Student: The target is pantoate–beta-alanine ligase from Ochrophyta, possibly just one domain: MYTPSHRCYVVPEGFEHLAEGKSRPGHFKGVATIVTKLFGIVQPTKAYFGQKDAMQCVLMRRLVEDLNLPPAIVVCDTVREKDGLAMSSRNAYLSQHERSAAPVVYKSLRAAEQAFCNSETSISAAELRKIVRDVLAREELIHTVEYVSVARKDTMEELEDIVQPNEGAVISLAVRLGKVRLIDNVII

The starting design is a 66-residue minibinder: SKLLAADVVPADDVPPDEGSIVFDPDNPGRLLPLNPGGEEYDLAINFDDDIDDPRDVTVTITRLDS

Co-folded model of the target and the binder:
């Protein structure tokens, strides 16, 4: 898609300091540019994106709104294995032993979701992050937790205090299970 | 509308199997819009999780039967 003389790019701002954007410098510039080029080539009425990449979905909504692009953005639910593991091309690199441990990722997010749903009082973003980290820490094959984010649904900006029941959040993570990087999220 | 899938993968992956990409014959490095006559498409966009450099990718566009 890029010729040697390619010079024009779409450069989103405000993502580089956020969870996935911080972990992957320059990634969302690449996403924004490729998607804009595809919109020019295909001129779709609707464009579909998977919720597994939560920050990408926020970026796509900003892209069409800020640049006055015609396509409607449709976010689809994450496609999952029967055990809850989010489907990804990276899953093919998991050993059989690592693959049997992989459900801990979704389980950690579900534990935080349950705590949010069961709380009669508001629950803090810090407590939700702790629940996710505590579940992940029980799995020895999780070598690195790159981030655990509790963020605003519309911006992916981190929440510092109480998660209001009527506002909710996106709880997202990136981990290394063995050498394989896995991402996932839940919306509460 | 007809549904297309765009698979965005690392540039050293396999070339497109079958798809519709229109090139400008006067400028072979430039892609033309697929739908200059107003035919409606929807587009599912899939980014491979293994992309290290988002500027070093291949895009395959495939028409999905509806």
């Amino acid at each position: 898609m890029y010729t040697p003389s390619h010079r024009c790019y779409v450069v989103p701002e405000g993502f580089e300091h956020l969870a996935e954007g911080k972990s992957r410098p320059g990634h969302f510039k690449g996403v924004a540019t490729i998607v804009t080029k595809l919109f020019g080539i295909v001129q779709p009425t609707k464009a579909y994106f998977g919720q597994k990449d939560a920050m990408q979905c926020v970026l796509m909504r900003r892209l069409v709104e800020d640049l006055n692009l015609p396509p409607a953005i449709v976010v689809c639910d994450t496609v999952r294995e029967k055990d809850g593991l989010a489907m990804s091309s990276r899953n093919a690199y998991l050993s059989q032993h690592e693959r049997s441990a992989a459900p801990v990722v979704y389980k950690s997010l579900r534990a935080a979701e349950q705590a949010f749903c069961n709380s009669e009082t508001s629950i803090s973003a810090a407590e939700l992050r702790k629940i996710v980290r505590d579940v992940l820490a029980r799995e020895e094959l999780i070598h690195t937790v790159e981030y655990v984010s509790v963020a605003r649904k519309d911006t992916m900006e981190e929440l510092e205090d109480i998660v209001q029941p009527n506002e909710g959040a996106v709880i997202s993570l990136a981990v290394r299970l063995g050498k394989v990087r896995l991402i996932d999220n839940v919306i509460i | 509308s007809k549904l297309l899938a765009a698979d965005v993968v690392p540039a050293d992956d396999v070339p497109p199997d079958e798809g519709s990409i229109v090139f400008d014959p006067d400028n072979p490095g430039r892609l033309l819009p697929l739908n200059p006559g107003g035919e409606e498409y929807d587009l599912a966009i899939n980014f491979d999780d293994d992309i290290d450099d988002p500027r070093d990718v291949t895009v395959t566009i495939t028409r999905l039967d509806s």

Where do they meet?

Tutor: The binder's third strand pairs with the target's backbone at Thr45, Lys46 and Tyr48. Binder Leu43, Ile45 and Phe47 cover a hydrophobic surface that includes target Val31, Ile34, Val35, Leu38 and Val42, and an acidic binder loop reaches target Lys52 and Arg90. All structures and binding changes here are computed, with no measurement to confirm them.

Student: Does the binder mutant Leu34→Phe + Leu43→Trp bind more strongly or more weakly?

Tutor: Far more weakly, by prediction. The leucines lie against target Ile41, Val42 and Pro44, and the mutant has no reliable pose. The rings may be too bulky, though neither can be blamed individually.

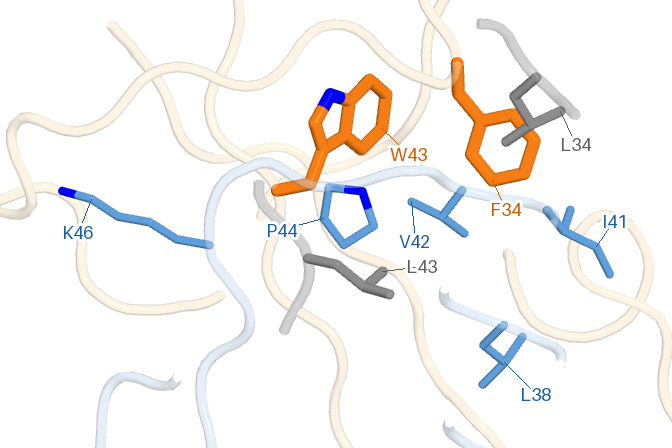
Leu34→Phe + Leu43→Trp beside target Ile41, Val42 and Pro44, with old side chains gray, new ones orange and target residues blue. In every panel, a dashed line is a polar contact in that particular model; the description keeps to bonds found in a majority of the models.

Student: Can Pro54→Phe be regarded as beneficial?

Tutor: Yes, it is predicted to help. Proline touches target His27 and Gly30; phenylalanine keeps those and adds Tyr2, Val31 and Ile34, probably burying more hydrophobic surface. Binder Asp49 also gains a backbone hydrogen bond to target Arg24. This becomes the best design so far, which is always the base and comparison for the next mutant.

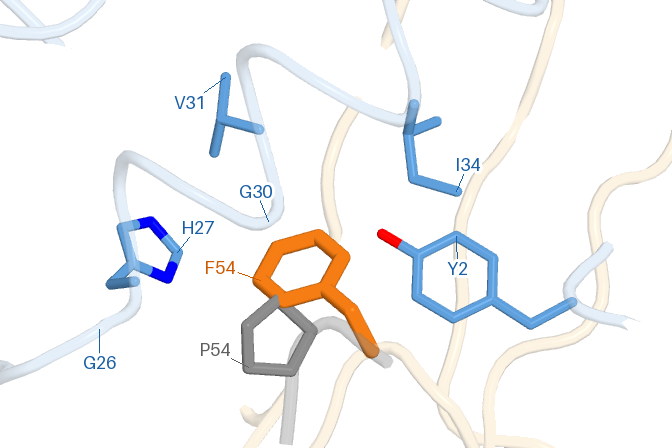
Pro54→Phe among target Tyr2, His27, Gly30, Val31 and Ile34.

Student: Is binding diminished with Leu4→Glu + Glu40→Leu?

Tutor: Yes, predicted binding falls sharply, leaving no dependable pose. Binder Leu4 only grazes target Val42, as binder Glu40 does target Thr45, so the contacts don't explain the loss.

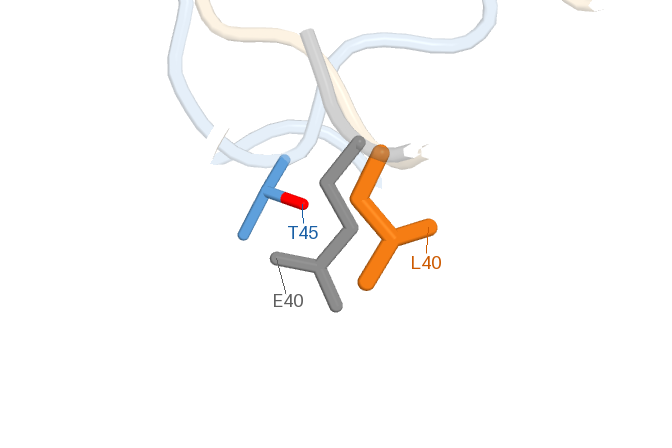
Glu40→Leu beside target Thr45.

Student: Stronger or weaker for Leu43→Phe + Ala44→Gly + Arg55→Tyr + Ile61→Val?

Tutor: Much weaker in the prediction. Binder Leu43 rests on target Val42 and Pro44, while binder Arg55 touches target Tyr2 and hydrogen-bonds to Tyr9. The other two make only glancing contact, although glycine could loosen the pairing strand. The effects cannot be separated.

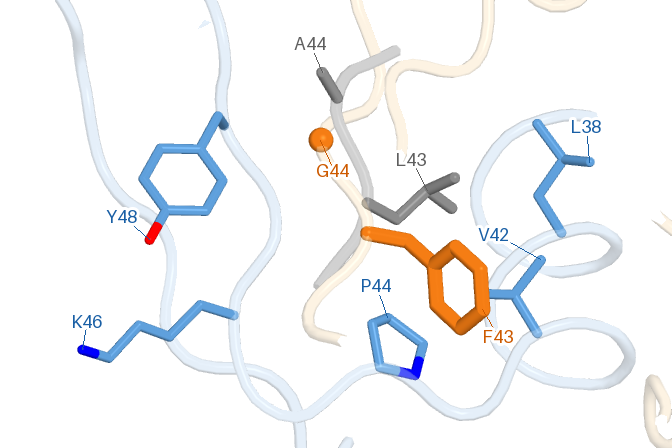
Leu43→Phe + Ala44→Gly near target Val42, Pro44 and Tyr48.

Student: Is Ile45→Asp + Arg55→Lys beneficial?

Tutor: No, it is predicted to be very detrimental. Binder Ile45 nestles against target Val35, Leu38 and Phe49, where burying a carboxylate should be costly. Lysine might also lose arginine's hydrogen bond to target Tyr9, so the cause is uncertain.

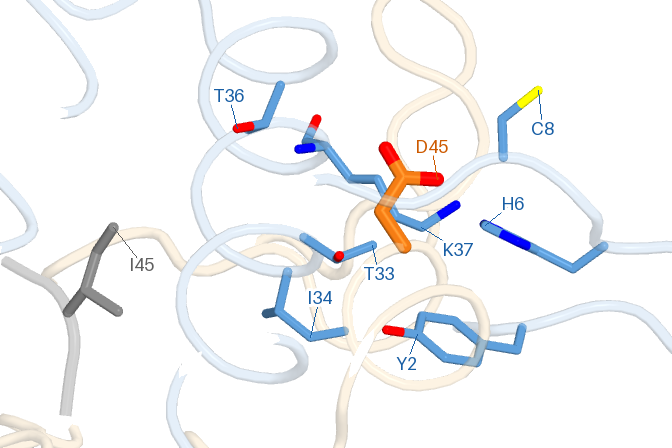
Ile45→Asp laid onto the earlier pose, with target Thr33, Ile34, Thr36 and Lys37.

Student: Does Phe23→Leu diminish binding?

Tutor: No, computed binding is about the same. Phenylalanine has no lasting contact, whereas leucine reaches target Met1, but binder Ala6 loses touch with target Leu38. This mutant is set aside.

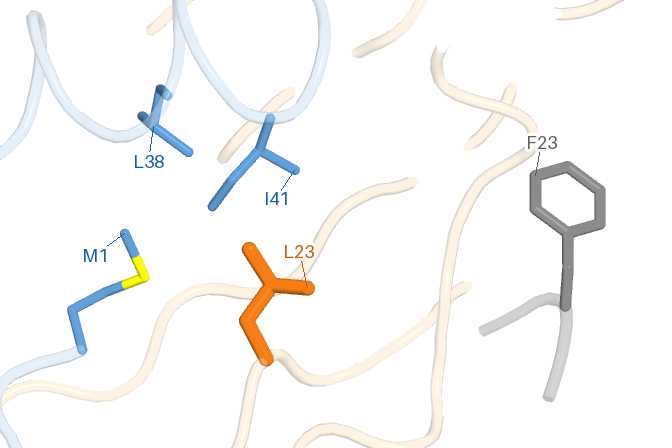
Phe23→Leu near target Met1, Leu38 and Ile41, with the old binder laid onto the new pose.

Student: Which word fits Ile51→Glu, stronger or weaker?

Tutor: Weaker, by a wide predicted margin. Binder Ile51 makes a backbone hydrogen bond to target Arg24, which glutamate could also make, so that contact doesn't explain it. Perhaps another negative charge unsettles the loop beside binder Asp48, Asp49 and Asp50.

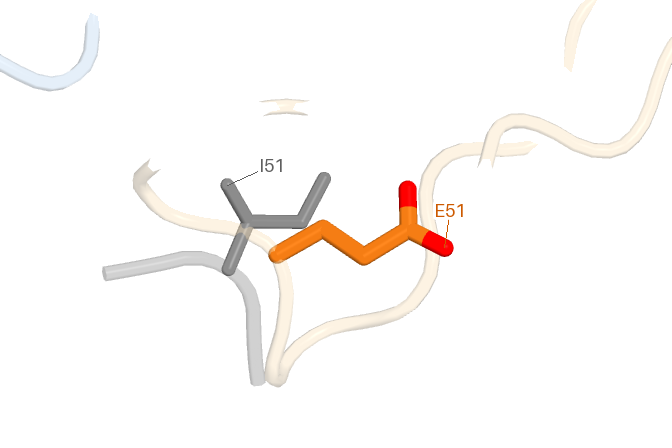
Ile51→Glu, with no target residue close enough to draw.

Student: Does Asp26→Glu help?

Tutor: No, it is predicted to be inconsequential. Neither acid steadily contacts the target from this loop, although binder Pro28 now touches target Thr3. The aspartate stays.

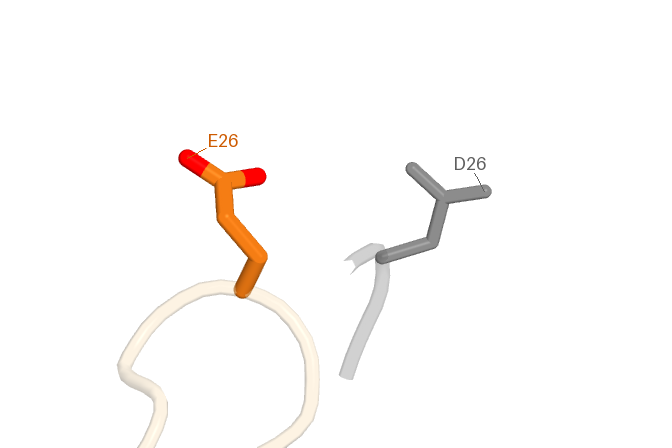
Asp26→Glu, with the old binder laid onto the new pose and no target residue nearby.

Student: Is binding diminished with Ala6→Gln + Leu43→Val?

Tutor: Yes, greatly, in the model. Binder Ala6 sits against target Leu38, where glutamine may be too large and polar. Valine may fall short of target Val42 and Pro44. Either could be responsible.

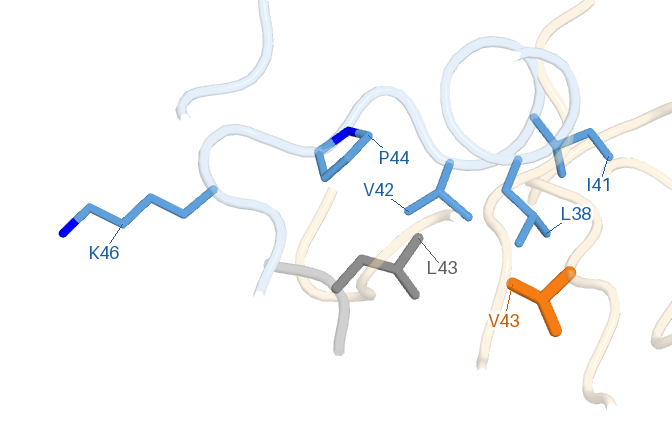
Leu43→Val laid onto the earlier pose, near target Leu38, Val42 and Pro44.

Student: Is Pro25→Ala + Pro36→Thr stronger or weaker?

Tutor: Stronger, as predicted, and both mutations join the best design so far. Neither loop position steadily touches the target before or after, so contacts offer no explanation. Replacing prolines might let the loops settle more favorably.

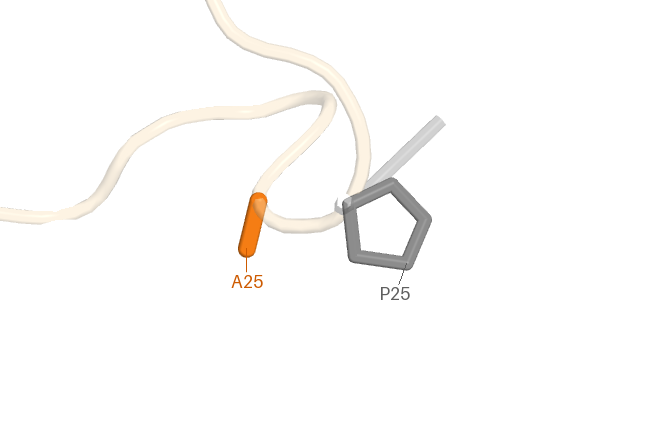
Pro25→Ala, with the old binder laid onto the new pose and no target residue nearby.

Student: Can Asp56→Asn be called beneficial?

Tutor: No, expected binding hardly changes, and it isn't kept. Neither side chain holds a target contact. Elsewhere, binder Phe47 loses contact with target Gln56, apparently at little cost.

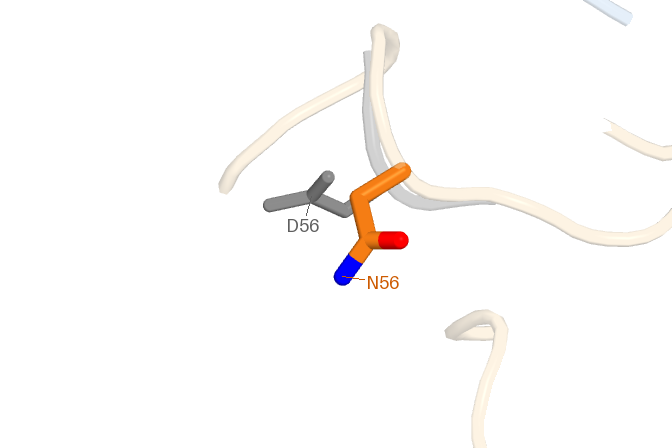
Asp56→Asn, with no target residue close enough to draw.

Student: Does Leu43→Gln reduce binding?

Tutor: Yes, severely, according to the prediction. This isolates binder Leu43, whose side chain meets target Val42 and Pro44 while its backbone pairs with Lys46 and Tyr48. A polar amide probably suits that hydrophobic patch poorly, and no credible pose remains.

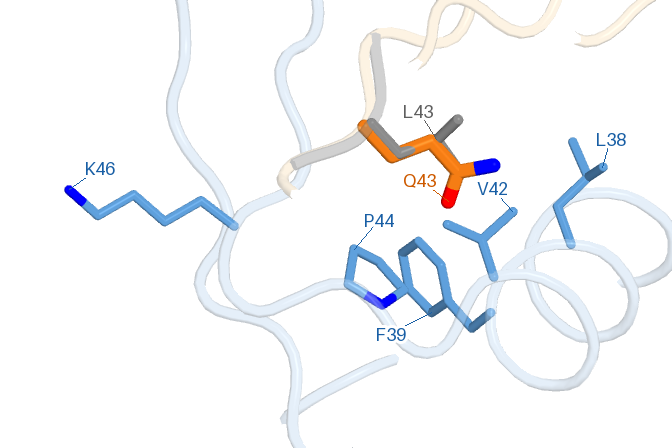
Leu43→Gln among target Leu38, Phe39, Val42 and Pro44.

Student: With those two prolines now replaced, is Phe23→Leu stronger or weaker?

Tutor: Neither; predicted binding is about equal. Leucine again reaches target Met1, and binder Val59 gains contact with target Leu38. Added contact need not mean added affinity, and the best design so far stands.

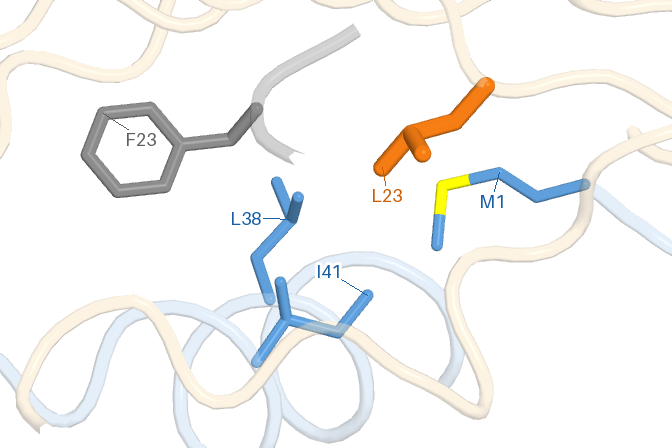
Phe23→Leu beside target Met1, Leu38 and Ile41, with the old binder laid onto the new pose.

Student: Is Val9→Thr + Gly19→Asp + Phe23→Leu + Asn46→Thr beneficial?

Tutor: Yes, modelled binding improves, and all four are carried forward. Of these, only Leu23 steadily touches the target, at Met1. Binder Pro28 and Val59 gain contact with target Met1 and Leu38 respectively, and binder Asn35 hydrogen-bonds to target Gln43's backbone. Meanwhile binder Ala6 leaves target Leu38, and binder Phe47 leaves target Gln56. Since Phe23→Leu alone is neutral, credit belongs to the set.

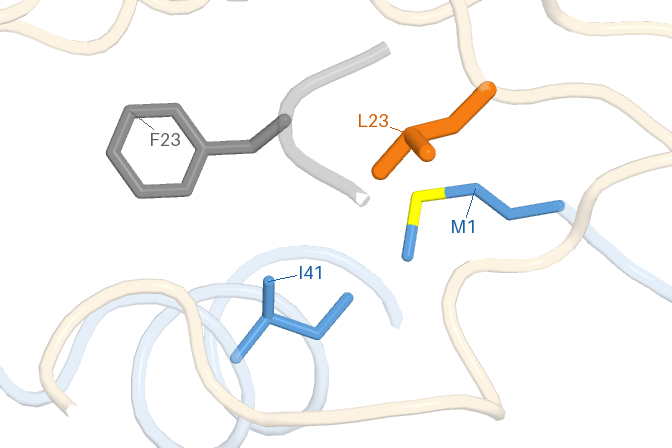
Phe23→Leu near target Met1 and Ile41, with the old binder laid onto the new pose.

Student: Is binding diminished with Asp49→Glu + Arg55→Ile?

Tutor: Yes, the predicted loss is large. Binder Asp49 forms a salt bridge with target Lys52 and hydrogen-bonds to Ser88, close to the target's negative Asp53. A longer acid may fit this arrangement badly, while isoleucine cannot reproduce arginine's hydrogen bond to target Tyr9. Both may contribute.

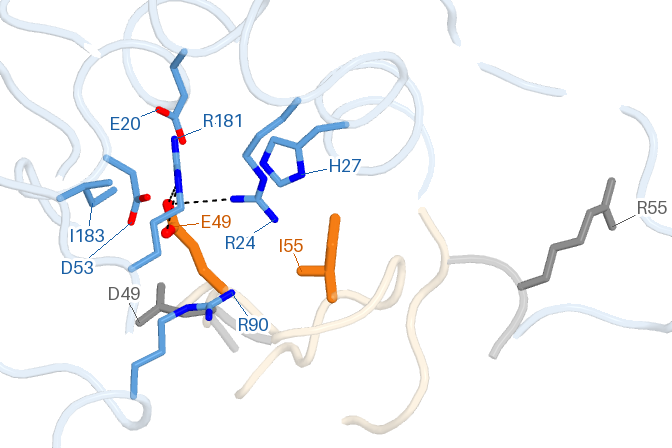
Asp49→Glu + Arg55→Ile with target Arg24, His27, Asp53 and Arg90.

Student: Stronger or weaker for Leu23→Phe + Asp24→Thr + Arg55→Pro + Asp56→Asn?

Tutor: Far weaker, as computed. Binder Leu23 leans on target Met1, which binder Asp24 only brushes. Proline removes the side chain that meets target Tyr2 and Tyr9 and may distort the loop. It is a plausible suspect, since single swaps at binder positions 23 and 56 are neutral, but it isn't isolated.

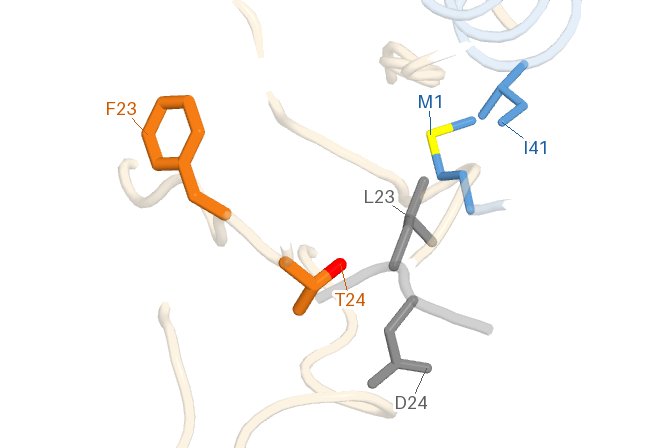
Leu23→Phe + Asp24→Thr laid onto the earlier pose, near target Met1 and Ile41.

Student: Does Asp24→Gln + Leu43→Gln benefit binding?

Tutor: No, it is predicted to be highly detrimental. Binder Asp24 scarcely reaches target Met1. Leu43→Gln is damaging alone, so a polar group against target Val42 and Pro44 probably suffices to explain this.

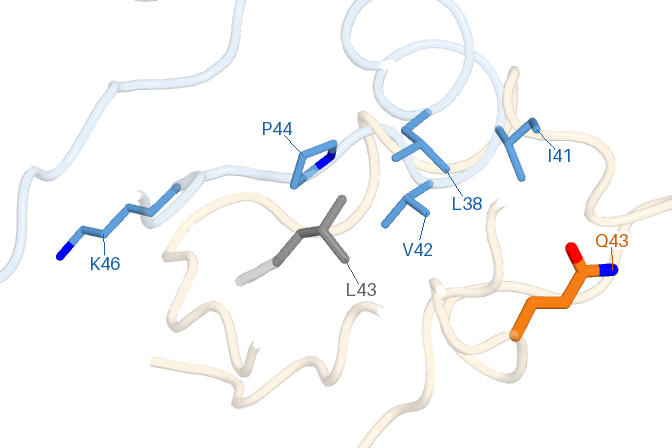
Leu43→Gln laid onto the earlier pose, near target Leu38, Val42 and Pro44.

Student: Which design is best overall?

Tutor: The one carrying Val9→Thr + Gly19→Asp + Phe23→Leu + Pro25→Ala + Pro36→Thr + Asn46→Thr + Pro54→Phe. It has a confidently modelled interface and far better predicted binding than the start: SKLLAADVTPADDVPPDEDSIVLDADNPGRLLPLNTGGEEYDLAITFDDDIDDFRDVTVTITRLDS

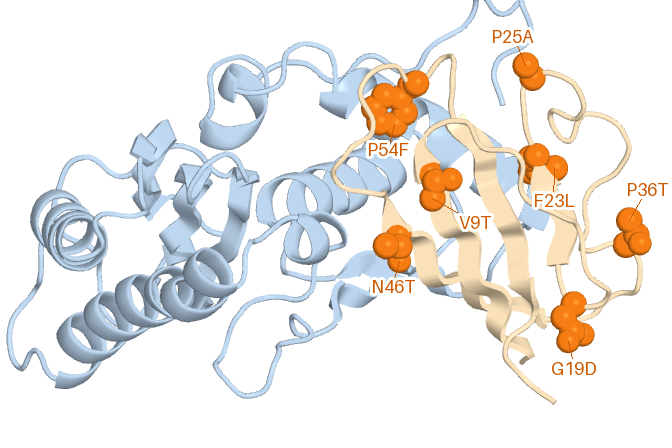
The final complex, with the target pale blue, the binder pale orange and side chains that differ from the start as orange spheres.

Student: What does this target want from a binder?

Tutor: The predictions favor a strand paired with target Thr45, Lys46 and Tyr48, laying binder Leu43, Ile45 and Phe47 on the hydrophobic surface. They also favor phenylalanine at binder position 54, reaching target Tyr2, Val31 and Ile34. The favored design keeps binder Asp49 and Asp50 facing target Lys52 and Arg90, and binder Arg55 by target Tyr9, though none of those three is mutated alone.

In the binder, the predictions argue most directly against glutamine at 43 and glutamate at 51. Combined mutants also caution against resizing Leu43, putting a charge at 45, or assuming that lightly touching strand positions such as 4 and 40 are free to change.